# Fitting a nanobody to a Bacillota iron chaperone

A tryptophan sits on a loop of this iron chaperone from Bacillota, offering its broad indole ring to a binding partner. The site around it also includes a second tryptophan, small polar side chains and several lysines and arginines. The binder is a nanobody (VHH) of 125 residues.

Target sequence: MMETLEEYVAIIPDAQQRTKFLMLCQWVSETFPELQLRFGWRQPMFTHHGTFILGLKQTKKYITVSPEVAAMKQFTARLDAIGYAHTDNTFRIGWQEIVDYELLQAIIQFNMEDKANCTTFWRAKPSKT

Starting nanobody: QVQLVETGGGLVQAGGSLRLSCAASGRTDDIDAYAWFRQAPGTEREFVALIDDNGSTEYADSVKGRFVISRDNDKNMAYLQMNSLKSEDTAIYYCGATEDFSPENYDEPSLYDYWGQGTQVTVSS

The predicted pose of the binder on its target:
């Protein structure tokens, strides 16, 4: 079971990719010191007072960023503008793509503000219809 | 472009075991997770198990302790070992795969982009 960021990044075979992922996680921690890093689903997740704020996952081709569906809806236009591939649930930062830290900061701030009174790990899910 | 083909279904006595296989072909490097869902007549497709590309697994409560999901990345295969089978396990079993795994939604059929055609599992009492 992975319990540290060092254990997690060790599974990334490419050294430059390990450094990029680690620096991204360090940036989140330094910019938002109130967030707590935990490991769920064998990946790093940043939380605020027990509620999910941002997940980061390494893959062979990219970093997957999981900000919850509500944040994906809020930031679709900016994701399109920067050209990050995305779905309804997550977006991707290719290993060779520049990290848009201003966009990440906006997403994290939005989640922290929008979830300021959230008492559950995830937001309530929207209606399926 | 991913194609999934399930095999291993059949008729089995209650208390028996069966192993389902899901063969993936095409652009399999993009698969974040494999999942098994099942559907009995008159019901919605229900989550059974998943395994992500990091080896994390989740199971429906109804199968926990009896079913084991696994994958073989070299062969592009996912497997479902089903033990201690019960008549209520009778269903068509579908392999699903997604390029966009989300822990928020792992048990929703809409998360999965690719589906096989299904394999029938029938458990007789």
């Amino acid at each position: 079971m992975m319990e540290t960021l060092e254990e997690y990044v060790a599974i990334i075979p490419d050294a430059q990719q390990r450094t990029k992922f680690l620096m991204l996680c360090q940036w989140v921690s330094e910019t938002f010191p109130e967030l707590q890093l935990r490991f769920g689903w064998r990946q790093p997740m940043f939380t605020h007072h027990g509620t999910f704020i941002l997940g980061l996952k390494q893959t062979k081709k990219y970093i997957t960023v999981s900000p919850e569906v509500a944040a994906m809806k809020q930031f679709t236009a900016r994701l399109d503008a920067i050209g990050y591939a995305h779905t309804d649930n997550t977006f991707r930062i290719g290993w060779q793509e520049i990290v848009d830290y201003e966009l990440l900061q906006a997403i994290i701030q939005f989640n922290m503000e929008d979830k300021a009174n959230c008492t559950t790990f995830w937001r309530a899910k929207p209606s399926k219809t | 472009q991913v194609q999934l083909v399930e095999t291993g279904g059949g008729l089995v006595q209650a208390g028996g075991s069966l192993r389902l296989s899901c063969a993936a072909s095409g652009r399999t490097d993009d698969i974040d997770a494999y999942a098994w869902f099942r559907q009995a007549p008159g019901t919605e497709r229900e989550f059974v198990a998943l395994i992500d590309d990091n080896g994390s697994t989740e199971y429906a409560d109804s199968v926990k302790g009896r079913f084991v999901i696994s994958r073989d990345n070299d062969k592009n295969m996912a497997y479902l070992q089903m033990n201690s089978l019960k008549s209520e396990d009778t269903a068509i079993y579908y392999c699903g795969a997604t390029e966009d795994f989300s822990p928020e939604n792992y048990d929703e059929p809409s998360l999965y982009d690719y589906w096989g055609q299904g394999t029938q599992v029938t458990v007789s009492s």

Every structure and outcome here is a computer prediction of how the two proteins meet, and none is a measurement. Residues are numbered sequentially along each chain, without an antibody scheme.

At the start, the nanobody's CDR2 and CDR3 loops gather around target Trp41, while CDR1 reaches target Lys61. Each trial makes substitutions in the current lead, the best nanobody so far, and is judged against it.

## CDR2 beside the target's Trp41 loop

Trial 1 combines N54H+S56I+D107S, the first two in CDR2 and the third in CDR3, and the modelled interaction gets weaker. In the current lead, Asn54 lies against target Arg42 and hydrogen bonds to it through its own backbone. Binder Ser56 rests on target Trp41 and Arg42, and binder Asp107 only grazes target Lys125. The variant cannot be placed reliably on the target. Histidine and isoleucine may be too bulky for this close approach, but no single substitution can be blamed.

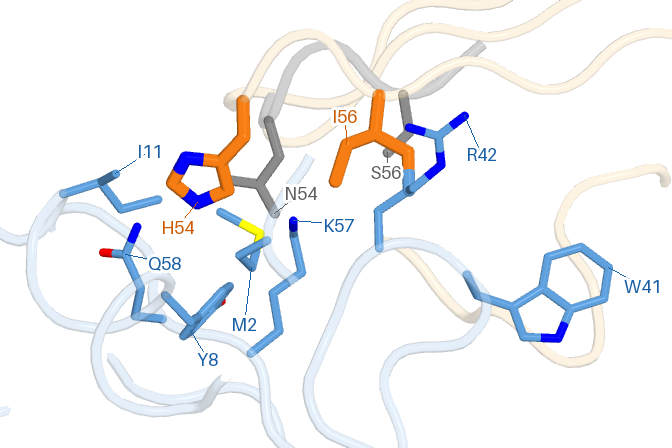
N54H+S56I near target Trp41, Arg42 and Lys57, with old side chains in gray, new ones in orange and target residues in blue. Here and below, any dashes link polar atoms that lie close in one sampled model; the text counts only contacts that most of the models share.

Trial 2, D53G+G55H in CDR2, is predicted to be harmless but no improvement, so the current lead stays. Binder Asp53 forms a salt bridge with target Lys57, which glycine gives up. At binder position 55, histidine skims target Arg42 just as glycine does. A salt bridge can look important and still be dispensable, perhaps because both charges must shed water to form it.

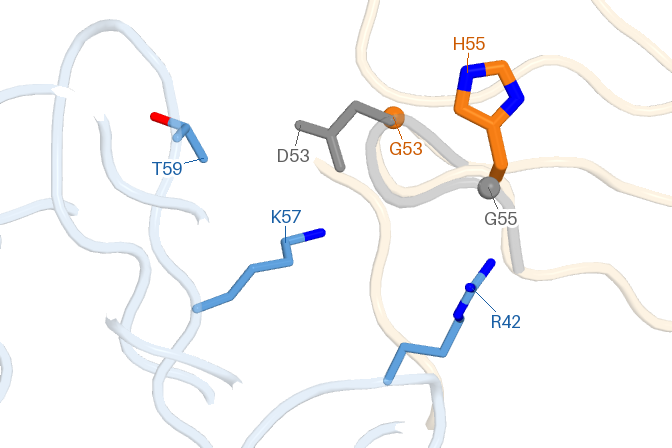
D53G+G55H with target Arg42, Lys57 and Thr59.

## The centre of CDR3

In trial 3, the CDR3 substitution S102I underperforms in silico. Binder Ser102 sits against target Asn89, a polar loop residue, and with isoleucine there is no dependable bound arrangement. A branched hydrocarbon probably crowds a spot that suits a small hydroxyl group.

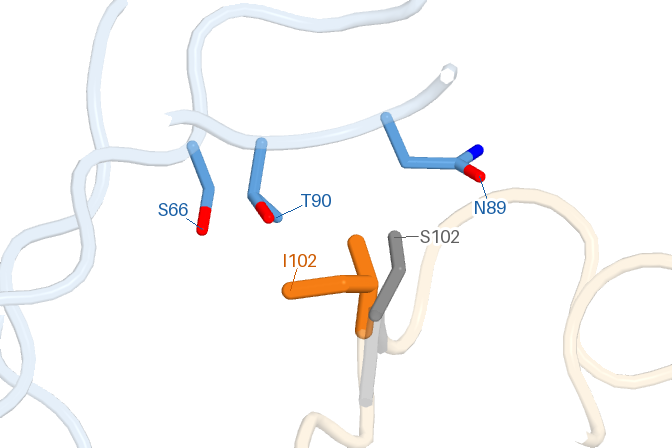
S102I with target Ser66, Asn89 and Thr90.

Trial 4 changes nearby CDR3 positions with D100G+P103M, and the modelled interaction gets stronger. Binder Asp100 hydrogen bonds to target Thr87 and Thr90 and forms a salt bridge with target Arg92, whereas glycine hardly reaches them. Binder Met103 keeps proline's contacts with target Trp41 and Trp122, though not with Met45. Elsewhere, binder Glu58 gains a hydrogen bond to target Trp41, binder Leu111 meets target Asn89, and binder Tyr106 leaves Trp41.

Flexible methionine may mould well to the indole rings, or the aspartate may cost more to bury than its bonds repay. The trial cannot separate these possibilities, and both substitutions enter the current lead.

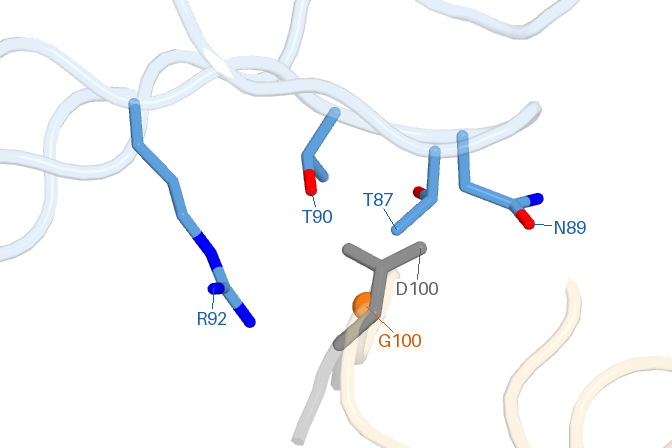
D100G with target Thr87, Asn89, Thr90 and Arg92.

## Acidic residues across the binding loops

Trial 5 pairs CDR1 and CDR3 substitutions, D29Y+E108P, and is computed to be unfavorable. Binder Tyr29 leans on target Lys61, which the aspartate only brushes. Proline, however, removes the salt bridge from binder Glu108 to target Lys125, and binder Asn105 loses its hydrogen bond to target Asn89. Those losses, or proline's restraint on the backbone, may outweigh the new contact, although the tyrosine could also be at fault.

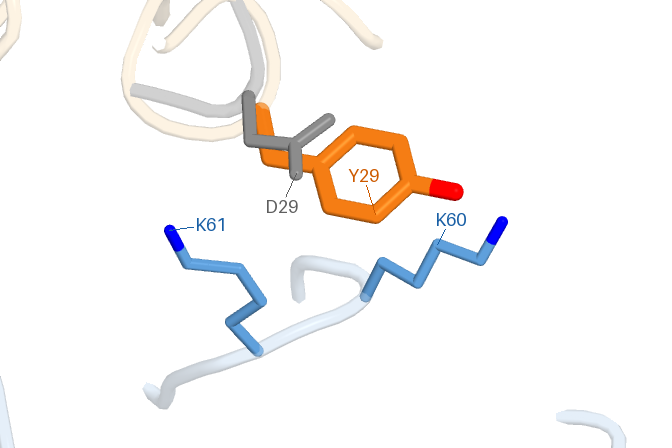
D29Y with target Lys60 and Lys61.

With E58V in CDR2, trial 6 leaves predicted binding essentially unchanged. Binder Glu58 hydrogen bonds to target Trp41, while the shorter, nonpolar valine makes only glancing contact. That bond appears to add little, and the current lead is retained.

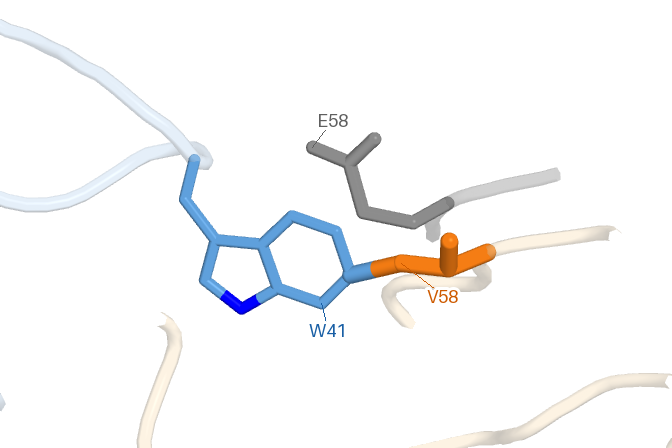
E58V beside target Trp41.

Trial 7 places E99G in CDR3 and is predicted to be harmful. The backbone of binder Glu99 hydrogen bonds to target Arg92, and with glycine the backbone bonds to target Tyr62 instead. Since a backbone bond exists either way, the contacts do not fully explain the result. Glycine may leave the loop too flexible to hold its shape.

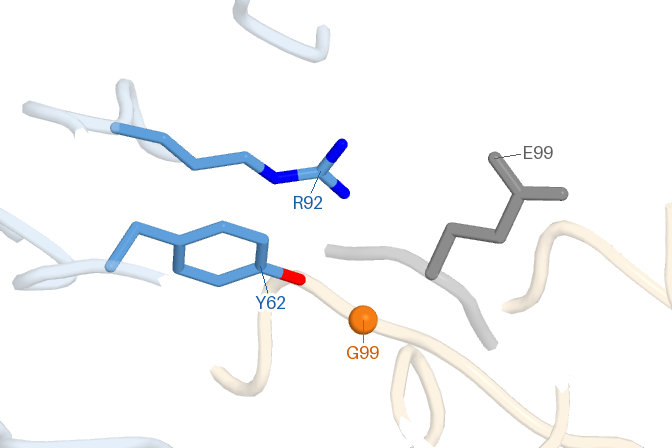
E99G with target Tyr62 and Arg92.

Trial 8, D29P+D30G+S56G across CDR1 and CDR2, weakens the modelled interaction. Binder position 29 loses its faint contact with target Lys61, and position 30 loses its salt bridge to the same lysine. Glycine at binder position 56 removes serine's hydrogen bond to the backbone of target Trp41, and the bond from binder Glu58 to that tryptophan also disappears. Polar contacts and backbone flexibility change in both loops at once, so the cost cannot be assigned to one position.

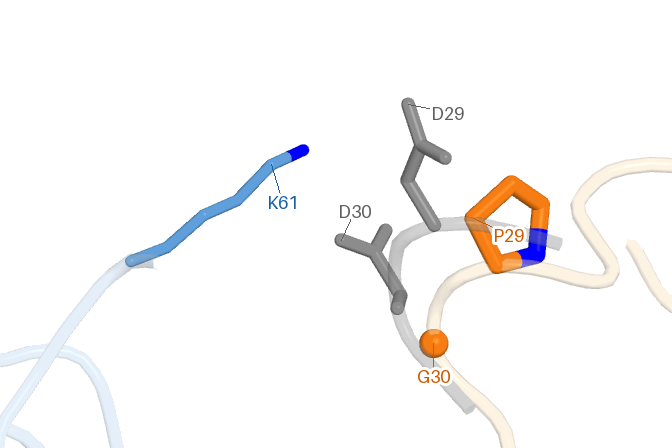
D29P+D30G beside target Lys61.

## CDR3 facing target Glu68 and Asn89

Trial 9 introduces N105K in CDR3, which is computed to be strongly unfavorable. Binder Asn105 hydrogen bonds to target Asn89, and the lysine variant has no trustworthy placement. Asparagine's compact amide can both donate and accept hydrogen bonds. Lysine is longer, positively charged and only a donor, so it plausibly fails to fit the same role.

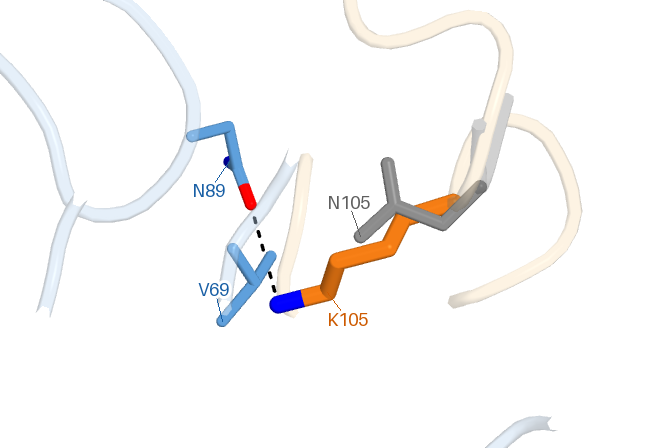
N105K with target Val69 and Asn89.

At the adjacent position, E104Y in trial 10 underperforms in silico by a wide margin. Binder Glu104 nestles against target Glu68, Val69 and Trp122 and hydrogen bonds to the Val69 backbone. Tyrosine removes the close pairing of negative charges, yet no convincing complex emerges. Its rigid ring may not fit where the flexible glutamate does. Removing an apparent repulsion can also sacrifice what that side chain does well.

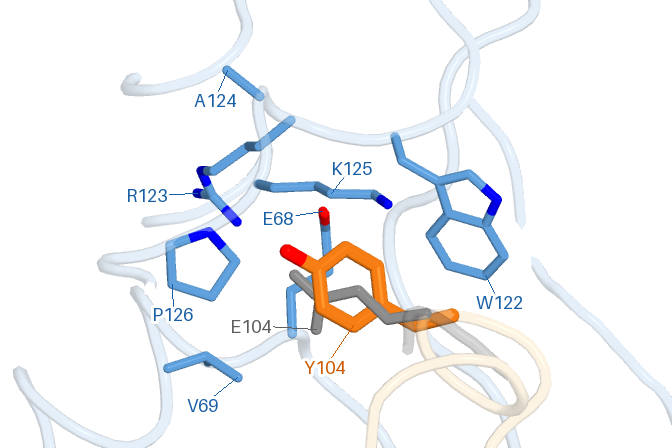
E104Y with target Glu68, Val69, Trp122 and Lys125.

## Around the target's Lys57 and Arg92 strands

Trial 11 joins D53S+E58V+P109E, spanning CDR2 and CDR3, and outperforms the current lead in silico. Binder Ser53 gives up the salt bridge to target Lys57, and binder Val58 gives up the hydrogen bond to target Trp41. Binder position 109 has no lasting target contact before or after. Meanwhile, binder Asn54 settles against target Lys57, the backbone of binder Asp30 bonds to target Tyr62, and binder Glu99 loses its backbone bond to target Arg92.

The substituted residues' own contacts do not explain the gain, which may come from a shift in how the loops sit. E58V alone makes no clear difference in trial 6, pointing to the other substitutions or to the combination. All three are carried forward.

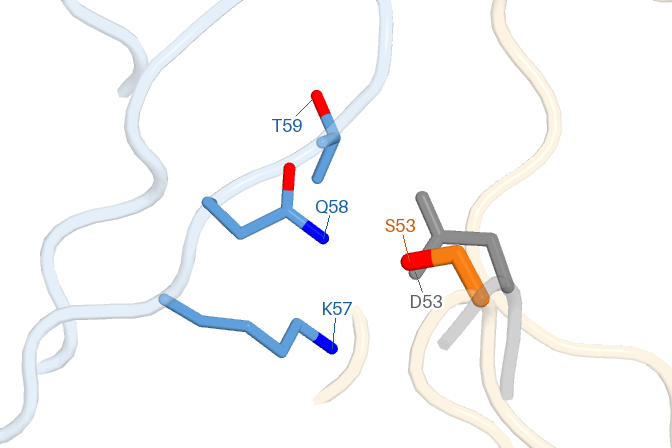
D53S with target Lys57, Gln58 and Thr59.

Trial 12 returns to CDR3 with G100T, which is predicted to be helpful. Where glycine scarcely reaches the target, binder Thr100 fits against target Thr87 and Thr90 and hydrogen bonds to Arg92. Binder Asn54 also gains contact with Tyr8 and Ile11 on a target helix, and binder Phe101 with target Trp41. In exchange, binder Asp30 loses its bond to target Tyr62, and binder Glu104 lets go of target Val69.

This single substitution earns the credit and joins the current lead. Threonine probably suits the patch because it fills space and offers a hydroxyl without burying a charge.

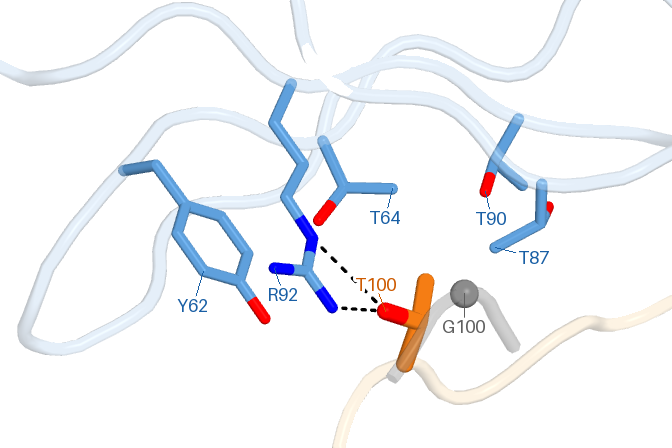
G100T with target Thr87, Thr90 and Arg92.

## The CDR1 edge and the middle of CDR3

Trial 13, D29Q in CDR1, is computed to be neutral and is not kept. In the current lead, Asp29 forms a salt bridge with target Lys60, whereas glutamine merely brushes target Lys61. This charge pair, too, seems expendable.

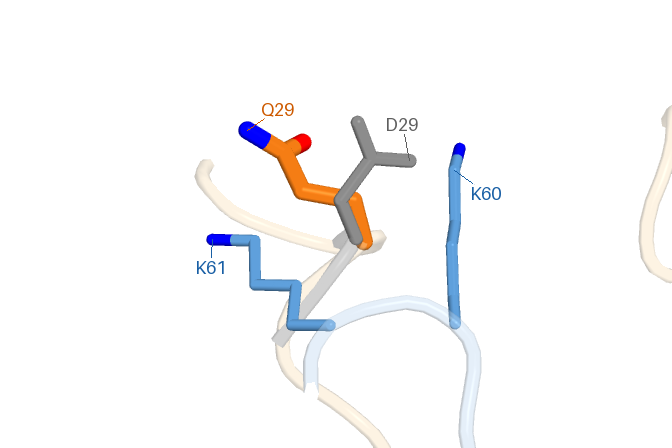
D29Q with target Lys60 and Lys61.

Trial 14 makes G55Q+S102L, in CDR2 and CDR3, and the modelled interaction gets much weaker. Binder Gly55 lightly touches target Arg42, and binder Ser102 now hydrogen bonds to target Asn89. The variant cannot be positioned with confidence. Leucine's side chain cannot make that bond, and the result echoes S102I, suggesting that larger hydrophobic residues do not belong here. The glutamine may add to the damage.

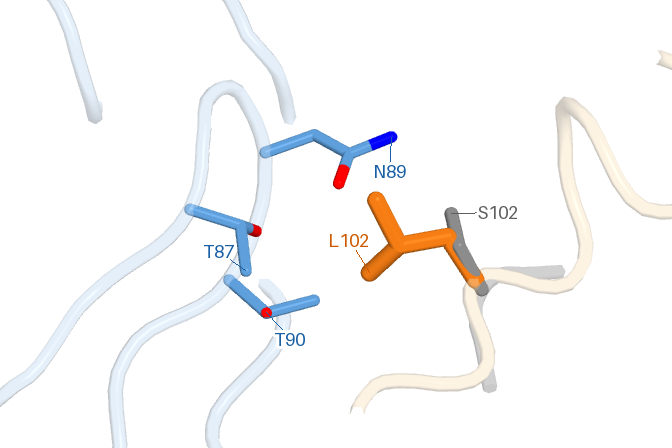
S102L, laid onto the earlier design's pose, with target Thr87, Asn89 and Thr90.

In trial 15, the CDR3 pair E99F+E104R performs about as well as the current lead in silico and is not adopted. Binder Phe99 keeps the backbone hydrogen bond to target Tyr62 that Glu99 now makes. At binder position 104, arginine turns the like-charge encounter with target Glu68 into a salt bridge. It stays against target Trp122 and bonds to the Arg123 backbone and to Lys125, but lacks glutamate's hydrogen bond to target Asn89.

Binder Asp30 also fits more closely against target Lys61, while binder Met103 loses contact with target Gln43. Gains and losses may cancel, or one substitution may mask the other.

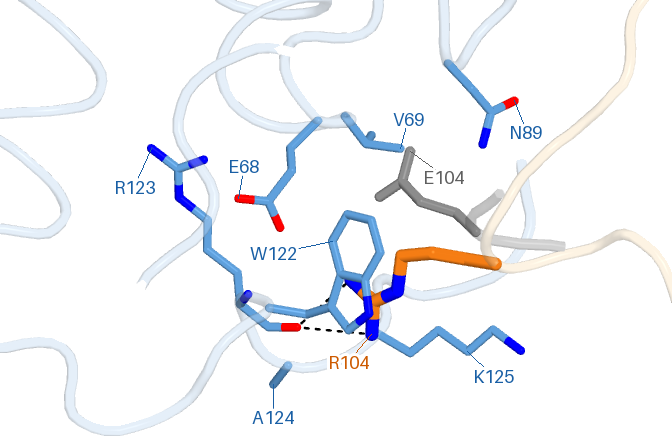
E104R with target Glu68, Asn89, Trp122, Arg123 and Lys125.

Trial 16 puts tryptophans in CDR1 and CDR3 with D30W+E104W, a change predicted to be harmful. Binder Trp30 trades the salt bridge with target Lys61 for packing against Lys61 and Tyr62. Binder Trp104 spreads across target Phe52, Ser66, Glu68, Asn89, Trp122 and Lys125, without the hydrogen bond to Asn89. Broader contact need not mean a better fit. Together with E104Y, this suggests that aromatic rings suit position 104 poorly, though Trp30 may share the blame.

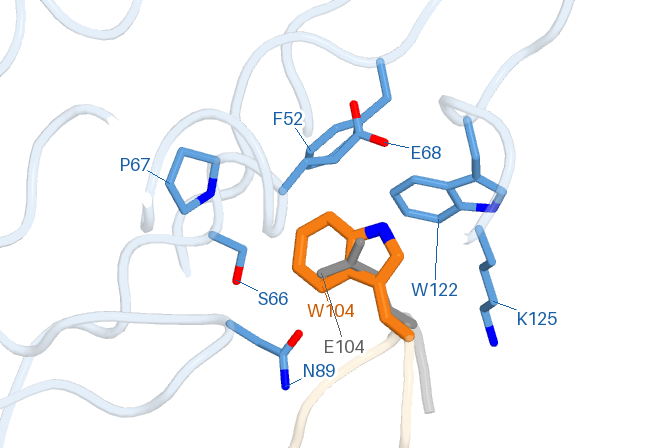
E104W with target Phe52, Ser66, Glu68, Asn89, Trp122 and Lys125.

Trial 17 reverses a CDR1 charge with D30R, and predicted binding holds level, leaving the current lead in place. The salt bridge from binder Asp30 to target Lys61 is lost, and arginine makes only marginal contact. Binder Asp29 switches its own salt bridge from target Lys60 to Lys61, so a neighbouring acid may be covering the loss.

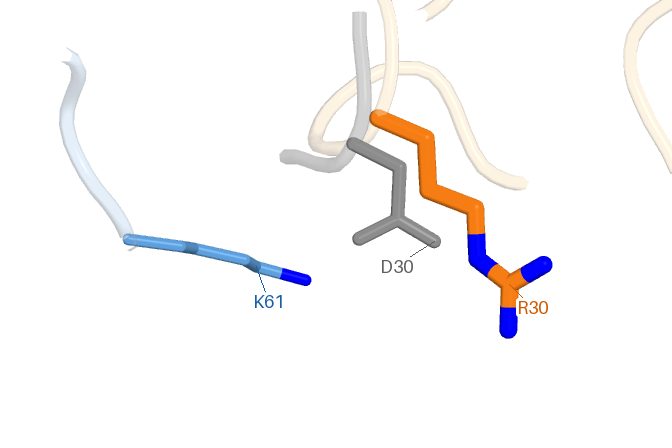
D30R beside target Lys61.

## The interface as a whole

The best design is the one from trial 12, which far outperforms the starting nanobody in silico and has a confidently predicted interface. Relative to the start, it carries D53S+E58V+D100T+P103M+P109E.

Final nanobody: QVQLVETGGGLVQAGGSLRLSCAASGRTDDIDAYAWFRQAPGTEREFVALIDSNGSTVYADSVKGRFVISRDNDKNMAYLQMNSLKSEDTAIYYCGATETFSMENYDEESLYDYWGQGTQVTVSS

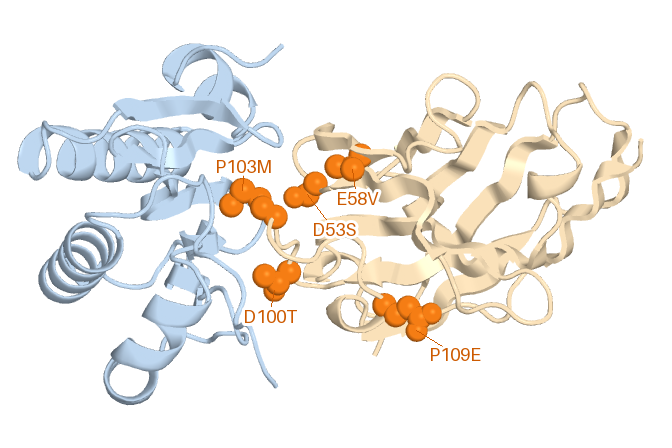
The final complex, with the target in pale blue, the binder in pale orange and the side chains that differ from the start as orange spheres.

The predictions favor a binder whose CDR3 combines hydrophobic contact with compact polar residues. Binder Phe101 and Met103 cover target Trp41, and the methionine extends to target Gln43, Phe52 and Trp122. Beside them, the favored choices are threonine at 100 for target Thr87, Thr90 and Arg92, serine at 102 for target Asn89, and asparagine at 105. Position 104 appears to suit a long, flexible, polar side chain: glutamate, or arginine when accompanied by Phe99.

In CDR2, the predictions favor keeping Asn54 and Ser56 against the target's Trp41 and Arg42 loop. Binder Asp29, Asp30, Asp32 and Asp52 complement the target's lysines, although the acids at 29 and 30 can each be replaced without clear predicted cost. The changes to avoid are bulky hydrophobic residues at 102, aromatic rings at 104, lysine at 105 and glycine at 99, along with stripping the polar side chains from 29, 30 and 56 together.